# Designing an antibody Fv against a histidine kinase domain

## The starting design

The target is an Acidobacteriota protein containing a signal transduction histidine kinase dimerisation/phosphoacceptor domain. The binder is an antibody Fv, numbered sequentially along each chain.

Target sequence: MKLAGRTQIMAEENKVPQELVKELRVLAHDLSNALETIVQATYLLSQATLREDTRRWVELIDQSSQEAVRLNKKLREILRSQG

Starting Fv: VH: QVQLVQSGAEVKKPGSSVKVSCKASGGTLSDSYIGWVRQAPGQGLEWVGSVTALSDSENYARKFQGRVTITADKSSNIAYMELTSLRFEDTAVYYCARSQAYGRGGRFLHQPGGYGVWGQGTTVTVSS VL: QSALTQPPSASGSPGQSVTISCTGTYNDKGGLDLVSWYQQHAGKVPKLMIFEVNKRASGVPDRFSGSKSGNTASLTVSGLQAEDEADYYCSSYNIKSRTYVFGGGTKLTVL

Here is the predicted structure of the unmutated complex.
């Protein structure tokens, strides 16, 4: 990396500053935890006796949160490649 | 079915570290929560922490935060628990245990609170 | 984390019913306290009996049942048999913090 801190303008075009990568890794980890709780809560909701429309909302939440988990996994892979 | 086989007994000095392994056989860790539970001689069960192999979510009991690390290597099907700064009070049998994680095709198989498969235990003795 | 209080011992005669309580603080008012029960015979690894308050693990007889009311979860063993003599632990999973806690355990004696 040619850029050291904030004073160097022309960094390597393929690299994000390591301080930012470190912060982003922490955020991605915290997001994984939040998504885990959402998926677990959605599973518990699906075990309850629900009206049909409420069940469809639970299914939508389940599908969307699983997609968010997949997207966050890709983000973490990208961040791992920056180190 | 899935079995968990743990590494052998350890004798350690105070202040040192121990790393216990837990290998899954007959299945994979990729669809699992792996937890670590210890039991001191004549005492009850005490939860240490866990890791989710799918999302790498890791959580620890408050008393162990800062000196425990729990990891899972999905490629080798081995989970690890490392405990540092060992004390005499850390003398216990350490169990790894598995619960089913939610999965794409089996989203209703998730049992975050139910450890249904247990390793045989690893005795860690801390003595001077 | 919440502490779970169990009676240190319980007893019953063969054929009777015994209920073991597990009382604690379910601080996550999102309604997502997951209670499990484990049986441990002397010198053996724990065995999951009940999960998600009242669901029996595979292979567990229907004479084992679980329930929850207020801040207390209960394990009931009906038709008590000699083989039920063991230590019993409750646990609670806090879905918000993703952490577990075990109760102190109850030694069940079959008279």
């Amino acid at each position: 990396m040619k850029l050291a801190g904030r004073t160097q303008i022309m960094a390597e075009e393929n690299k994000v500053p390591q301080e930012l990568v470190k912060e982003l890794r922490v955020l991605a980890h915290d997001l994984s935890n939040a998504l885990e709780t959402i998926v677990q809560a959605t599973y518990l909701l699906s075990q309850a006796t629900l009206r049909e429309d409420t069940r469809r909302w639970v299914e939508l939440i389940d599908q969307s949160s699983q997609e968010a988990v997949r997207l966050n996994k890709k983000l973490r892979e990208i961040l791992r490649s920056q180190g | 079915q899935v079995q968990l086989v743990q590494s052998g007994a350890e004798v350690k000095k105070p202040g040192s570290s121990v790393k216990v392994s837990c290998k899954a056989s007959g299945g994979t860790l990729s669809d699992s929560y792996i937890g670590w539970v210890r039991q001191a001689p004549g005492q009850g069960l005490e939860w240490v922490g866990s890791v989710t192999a799918l999302s790498d979510s890791e959580n620890y009991a408050r008393k162990f935060q800062g000196r425990v690390t729990i990891t899972a290597d999905k490629s080798s099907n081995i989970a690890y628990m490392e405990l540092t700064s060992l004390r005499f009070e850390d003398t216990a049998v350490y169990y790894c245990a598995r619960s089913q994680a939610y999965g794409r095709g089996g989203r209703f198989l998730h049992q975050p609170g139910g450890y249904g498969v247990w390793g045989q235990g690893t005795t860690v003795t801390v003595s001077s | 984390q919440s502490a779970l209080t169990q009676p240190p011992s319980a007893s019953g005669s063969p054929g009777q019913s015994v209920t073991i309580s597990c009382t604690g603080t379910y601080n996550d008012k999102g309604g997502l306290d997951l209670v499990s029960w484990y049986q441990q015979h002397a010198g053996k690894v724990p065995k999951l009996m009940i999960f998600e308050v009242n669901k029996r693990a595979s292979g567990v007889p229907d004479r084992f049942s679980g329930s929850k009311s207020g801040n207390t979860a209960s394990l009931t063993v009906s038709g008590l048999q000699a083989e039920d003599e063991a230590d019993y632990y409750c646990s609670s999973y806090n879905i918000k913090s993703r952490t577990y806690v075990f109760g102190g355990g109850t030694k069940l004696t079959v008279l």

The structures and outcomes described here are all computed predictions, with no experimental measurement behind them.

The Fv sits against a helical surface. Heavy-chain Tyr33, Thr52 and Ser55 gather around target Glu36, while heavy-chain Asp56 and Arg107 form salt bridges with target Arg76 and Asp62. The light chain's third complementarity-determining loop, CDR-L3, covers the target from Asn33 to Ala41, and CDR-L2 reaches target Tyr43 and Gln47. Each step alters the current lead, the best design so far, and is compared with it.

## Step 1: Heavy-chain Y33H, light-chain E52D and K96S

According to the prediction, the variant with heavy-chain Y33H and light-chain E52D and K96S binds less well than the current lead. Heavy-chain Tyr33 originally hydrogen-bonds to target Glu36 and Gln40, light-chain Glu52 bonds to and rests against target Tyr43, and light-chain Lys96 only grazes target Thr37. Shorter side chains may fall short of these partners, but the variant cannot be placed reliably and no single substitution can be blamed.

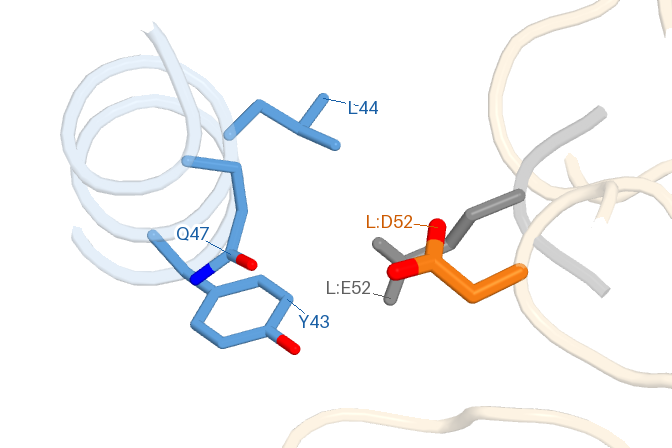
Light-chain E52D near target Tyr43, Leu44 and Gln47, with the old side chain in gray, the new one in orange and target residues in blue. These views use one predicted model apiece and draw its polar contacts as dashes; only those that persist from model to model count as bonds in the text.

## Step 2: Light-chain I95K

For light-chain I95K, the forecast is a large drop in binding. Ile95 lies against target Gln40 and Ala41, and its backbone hydrogen-bonds to target Thr37. The model finds no dependable orientation for the lysine variant. A charged, flexible side chain is probably a poor replacement for a compact hydrophobic one at this close contact.

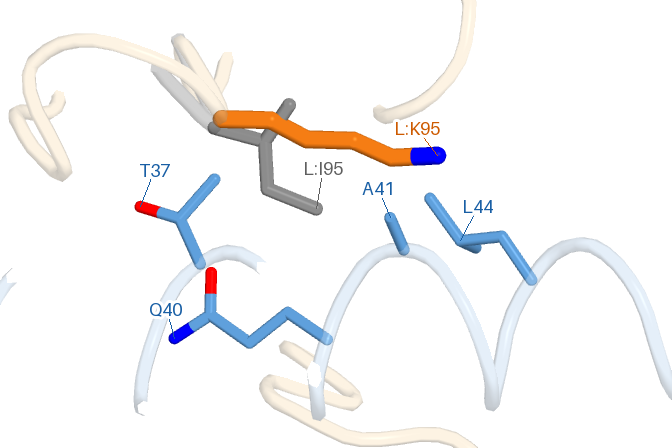
Light-chain I95K, laid onto the earlier design's pose, with target Thr37, Gln40, Ala41 and Leu44.

## Step 3: Heavy-chain F108R

After heavy-chain F108R, the modelled interface is about as stable as before. Neither phenylalanine nor arginine keeps a lasting contact with the target, which may explain why such a different chemistry is tolerated. Phe108 stays.

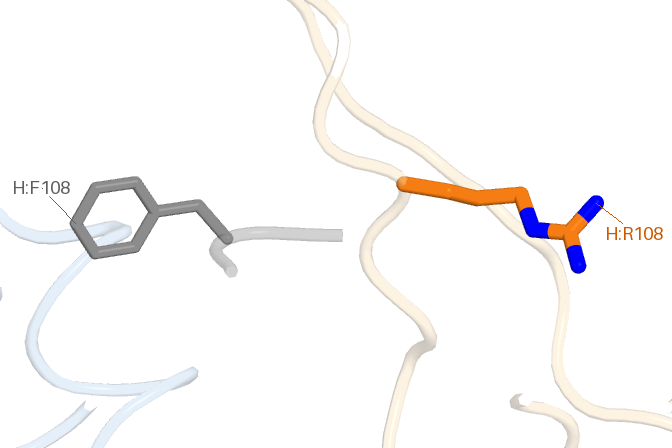
Heavy-chain F108R, with the old binder laid onto the new pose and no target residue close enough to draw.

## Step 4: Heavy-chain H110Y, light-chain K55H and I95T

With heavy-chain H110Y and light-chain K55H and I95T, the Fv is expected to bind far more loosely. In the current lead, heavy-chain His110 merely brushes target Glu36, Gln40 and Tyr43. Light-chain Lys55 hydrogen-bonds to target Gln47, and light-chain Ile95 covers target Gln40 and Ala41. Histidine shortens the reach at 55 and threonine reduces the nonpolar surface at 95, but the variant's placement is uncertain and the effects cannot be separated.

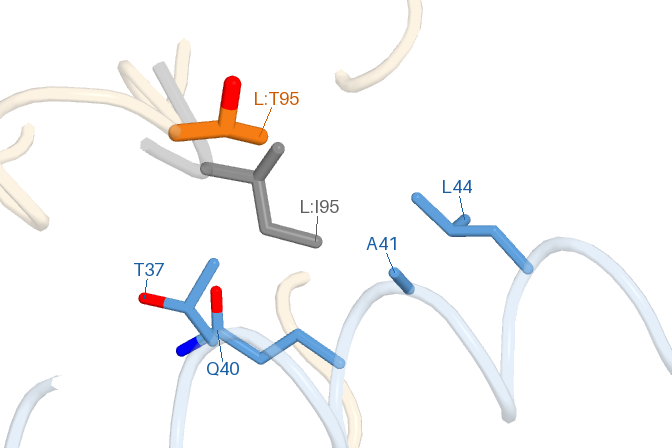
Light-chain I95T with target Thr37, Gln40, Ala41 and Leu44.

## Step 5: Heavy-chain R107K

The expectation is that heavy-chain R107K leaves binding essentially unchanged. Arginine's salt bridge to target Asp62 disappears, and lysine finds no regular partner, while light-chain Ile95 gains contact with target Leu44. Either the bridge contributes little or the new packing offsets its loss. The current lead keeps Arg107.

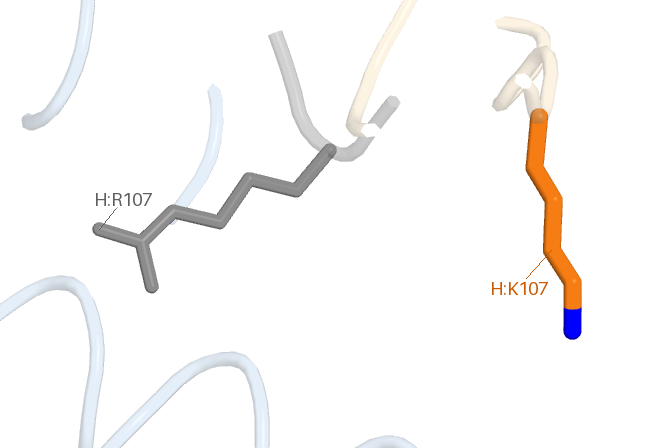
Heavy-chain R107K, with the old binder laid onto the new pose and no target residue within drawing range.

## Step 6: Heavy-chain F108L

The heavy-chain F108L variant is predicted to bind much as the current lead does. Where phenylalanine has no persistent contact, leucine makes a backbone hydrogen bond to target Gln66, and light-chain Ile95 again reaches target Leu44. These additions bring no evident benefit, so the substitution is set aside.

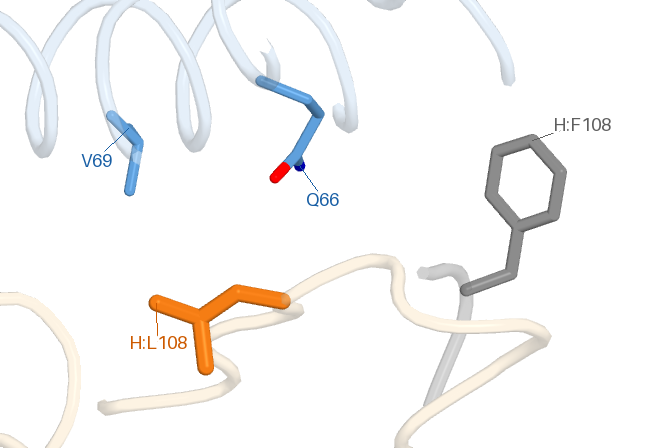
Heavy-chain F108L near target Gln66 and Val69, with the old binder laid onto the new pose.

## Step 7: Light-chain K55W

Light-chain K55W sends computed binding down. Lys55 offers a flexible hydrogen-bond donor to target Gln47. A bulky, rigid indole may be unable to serve that polar partner, although the variant's position is too uncertain to confirm this.

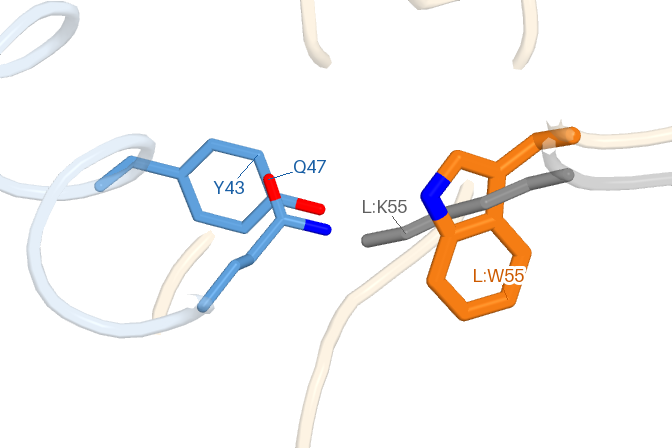
Light-chain K55W beside target Tyr43 and Gln47.

## Step 8: Light-chain I95T

With light-chain I95T alone, the predicted interface is less stable, and no trustworthy arrangement emerges. Threonine retains isoleucine's branching but is smaller and polar. Together with the lysine result, this suggests that target Gln40 and Ala41 favor hydrophobic cover. I95T may therefore account for part of the loss in step 4.

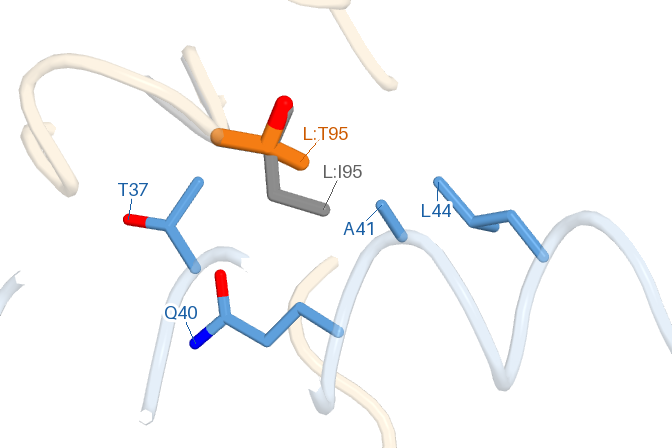
Light-chain I95T, made alone, with target Thr37, Gln40, Ala41 and Leu44.

## Step 9: Light-chain Y93L, K96R and R98Q

After light-chain Y93L, K96R and R98Q, the model expects the Fv to bind more tightly. Leu93 gives up tyrosine's hydrogen bond to target Gln40 and now only skims it. Arg96, like the lysine before it, hardly meets target Thr37. Gln98 loses arginine's bond to the backbone of target Asn33, but keeps the packing on Asn33 and Glu36 and the bond to Thr37, and adds a bond to Gln40.

Elsewhere, the backbones of heavy-chain Ala53 and Leu54 gain hydrogen bonds to target Glu36, and Leu54 settles against target Val39. Glutamine's amide, able to both donate and accept, plausibly suits this polar patch, but the credit belongs to the set. All three substitutions pass into the current lead.

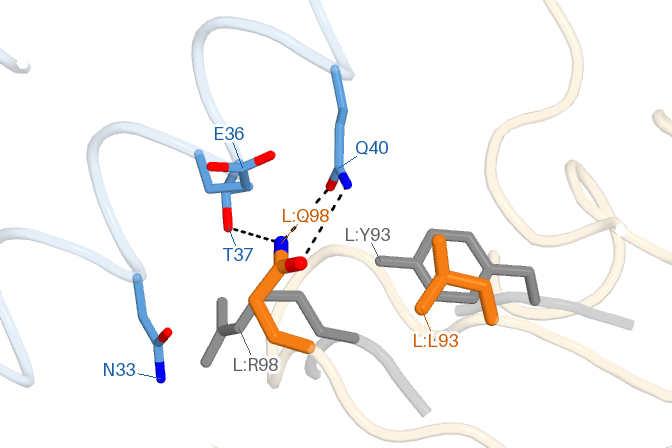
Light-chain R98Q and Y93L with target Asn33, Glu36, Thr37 and Gln40.

## Step 10: Heavy-chain F108Y

Heavy-chain F108Y is expected to make little difference to binding. In the updated lead, Phe108 rests on target Thr42, Tyr43 and Asp62, whereas tyrosine holds no consistent contact. That packing thus appears dispensable, in keeping with the earlier tolerance of arginine and leucine. Phe108 remains.

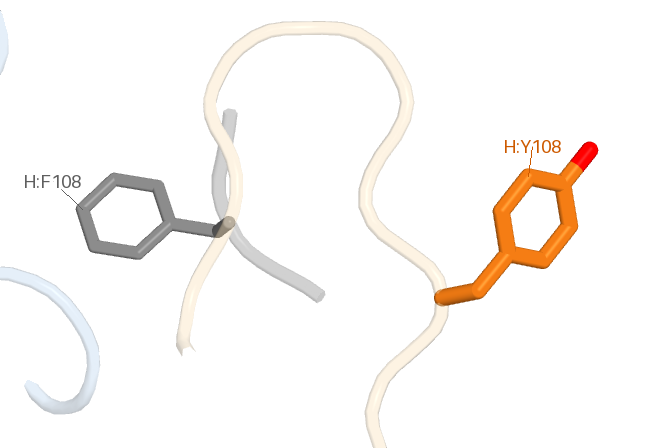
Heavy-chain F108Y, with the old binder laid onto the new pose and no target residue near enough to show.

## Step 11: Light-chain Q98T

By the prediction, the light-chain Q98T variant binds more weakly than the current lead. Threonine only just reaches target Asn33, Glu36 and Thr37, and glutamine's bonds to Thr37 and Gln40 vanish. Heavy-chain Tyr33 also loses its bond to target Gln40, as do heavy-chain Ala53 and Leu54 theirs to target Glu36.

New contacts from heavy-chain Leu54 to target Glu36 and from heavy-chain Phe108 to target Asp62 do not compensate. Light-chain position 98 seems to need length as well as polarity, and Gln98 is kept.

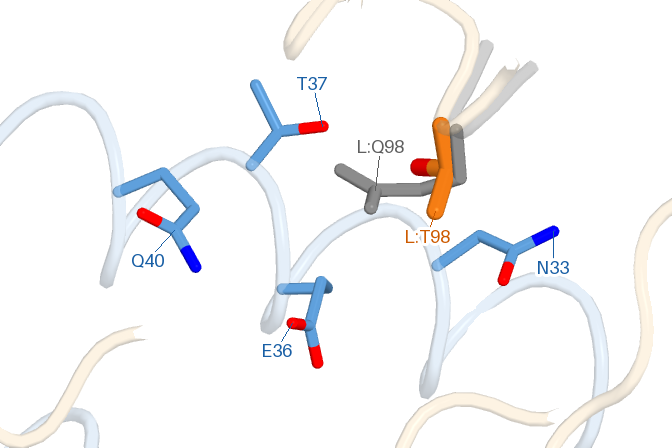
Light-chain Q98T with target Asn33, Glu36, Thr37 and Gln40.

## Step 12: Heavy-chain S57R, Y102G and F108L

For heavy-chain S57R, Y102G and F108L together, predicted binding falls steeply. Arg57 trades serine's hydrogen bonds to target His29 and Asn33 for packing on target Ser32. Gly102 loses tyrosine's contact with target Val39, and Leu108 leaves the surface that phenylalanine covered. The bonds from heavy-chain Tyr33 to target Gln40 and from heavy-chain Ala53 and Leu54 to target Glu36 go too.

F108L was neutral in the starting design, so suspicion falls on the other substitutions, though neither is tested alone.

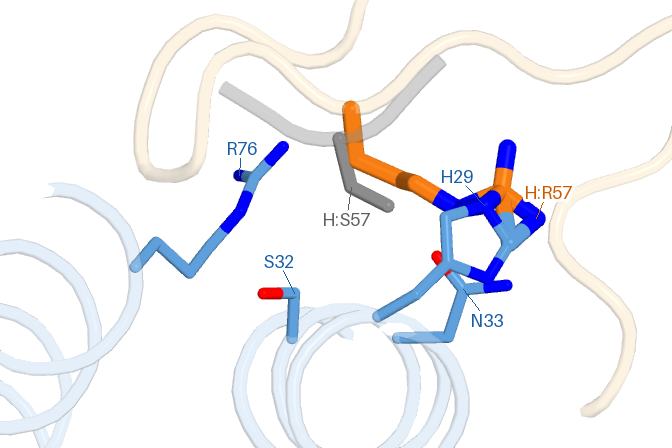
Heavy-chain S57R with target His29, Ser32, Asn33 and Arg76.

## Step 13: Heavy-chain S55L

Heavy-chain S55L yields a less stable interface in the model. Ser55 hydrogen-bonds to target Glu36 and the backbone of target Ser32, and its own backbone bonds to Glu36 and Arg76. Leucine keeps only the Arg76 bond and packs on target Glu36 and Val69.

Heavy-chain Ala53 and Leu54 lose their bonds to Glu36, and heavy-chain Asp56 loses a salt bridge to target Lys73. A small hydroxyl side chain probably lets CDR-H2 nestle around the glutamate in a way that leucine cannot. Ser55 stays.

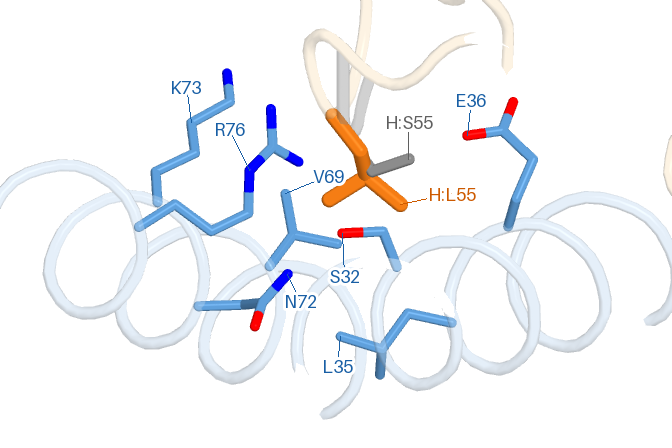
Heavy-chain S55L with target Ser32, Leu35, Glu36, Val69, Asn72, Lys73 and Arg76.

## Step 14: Heavy-chain L29I

After heavy-chain L29I, the Fv is expected to bind about as before. Neither isomer engages the target steadily, so this conservative change has little to act on and is not carried forward.

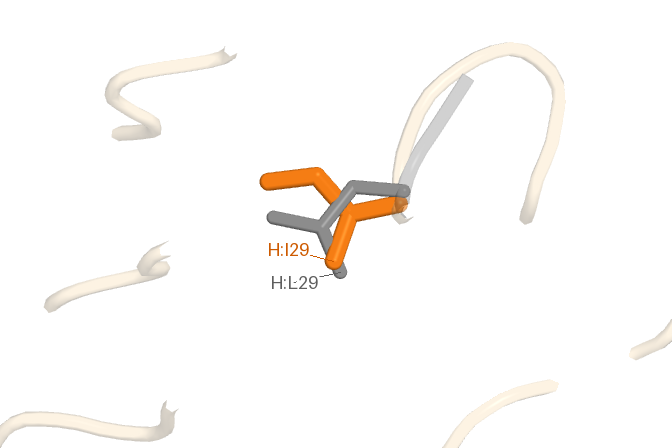
Heavy-chain L29I, with no target residue close enough to draw.

## Step 15: Heavy-chain S57Q and H110F, light-chain Q98S

The computed effect of heavy-chain S57Q and H110F with light-chain Q98S is a marked weakening of binding. Beforehand, heavy-chain Ser57 bonds to target His29 and Asn33, heavy-chain His110 lightly touches target Tyr43, and light-chain Gln98 bridges target Thr37 and Gln40. The variant has no well-defined position on the target. Serine at 98 may be too short, as threonine appeared to be, but the heavy-chain substitutions could also contribute.

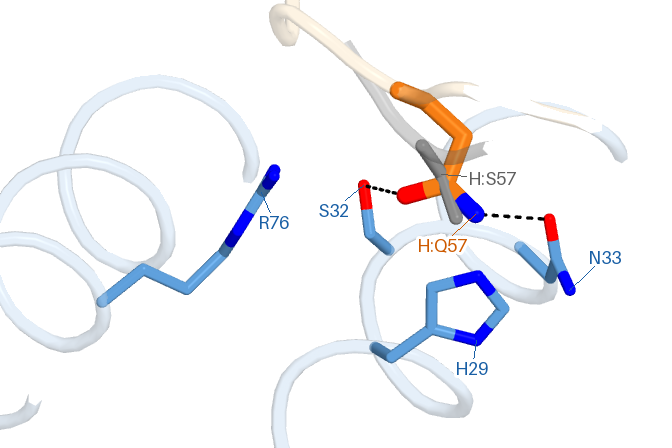
Heavy-chain S57Q with target His29, Ser32, Asn33 and Arg76.

## Step 16: Heavy-chain P112L

According to the prediction, the heavy-chain P112L variant binds better than the current lead. Pro112 rests only on target Tyr43, whereas leucine spreads across Gln40, Tyr43 and Leu44. Light-chain Glu52 also gains a hydrogen bond to target Gln47. These target residues share one face of a helix, and leucine's longer nonpolar side chain probably covers it more fully. The substitution is kept.

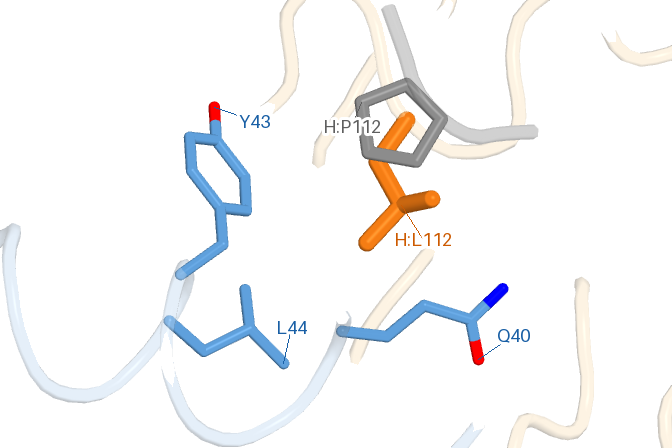
Heavy-chain P112L with target Gln40, Tyr43 and Leu44.

## The final design

The best design combines light-chain Y93L, K96R and R98Q with heavy-chain P112L. It is predicted to bind far better than the starting Fv, although confidence in its modelled interface is only moderate.

Final Fv: VH: QVQLVQSGAEVKKPGSSVKVSCKASGGTLSDSYIGWVRQAPGQGLEWVGSVTALSDSENYARKFQGRVTITADKSSNIAYMELTSLRFEDTAVYYCARSQAYGRGGRFLHQLGGYGVWGQGTTVTVSS VL: QSALTQPPSASGSPGQSVTISCTGTYNDKGGLDLVSWYQQHAGKVPKLMIFEVNKRASGVPDRFSGSKSGNTASLTVSGLQAEDEADYYCSSLNIRSQTYVFGGGTKLTVL

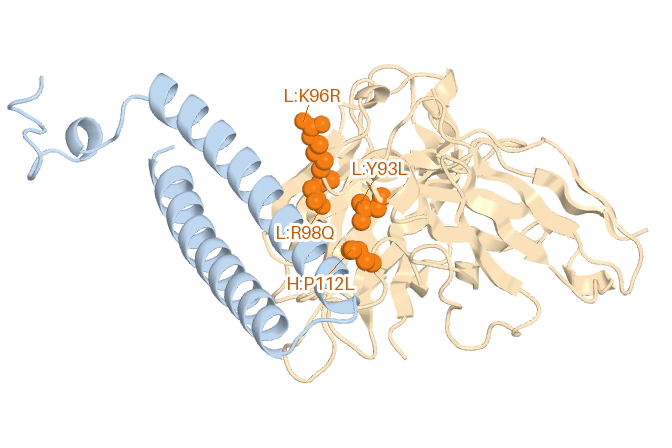
The whole final complex, with the target in pale blue, the binder in pale orange and side chains that differ from the start as orange spheres.

## What the target asks of a binder

The predictions favor a hydrogen-bond network around target Glu36 and Gln40. Heavy-chain Tyr33 reaches both, while heavy-chain Thr52, Ser55 and the CDR-H2 backbone surround Glu36. Heavy-chain position 55 does better with a small hydroxyl side chain, and light-chain position 98 with a long polar one, such as glutamine, that reaches target Thr37 and Gln40. Alongside, heavy-chain Asp56 pairs with target Lys73, and heavy-chain Ser57 bonds to target His29 and Asn33, though neither is varied alone.

Farther along the helix, the predictions favor hydrophobic cover: light-chain Ile95 over target Gln40 and Ala41, and heavy-chain Leu112 over target Gln40, Tyr43 and Leu44. Polar light-chain Glu52 and Lys55 finish the patch at target Tyr43 and Gln47.

The single substitutions tried at heavy-chain positions 29, 107 and 108 make little predicted difference. The changes to avoid, on these predictions, are a charged or small polar residue at light-chain 95, a short one at light-chain 98, a bulky aromatic at light-chain 55, and a larger hydrophobic residue in place of heavy-chain Ser55.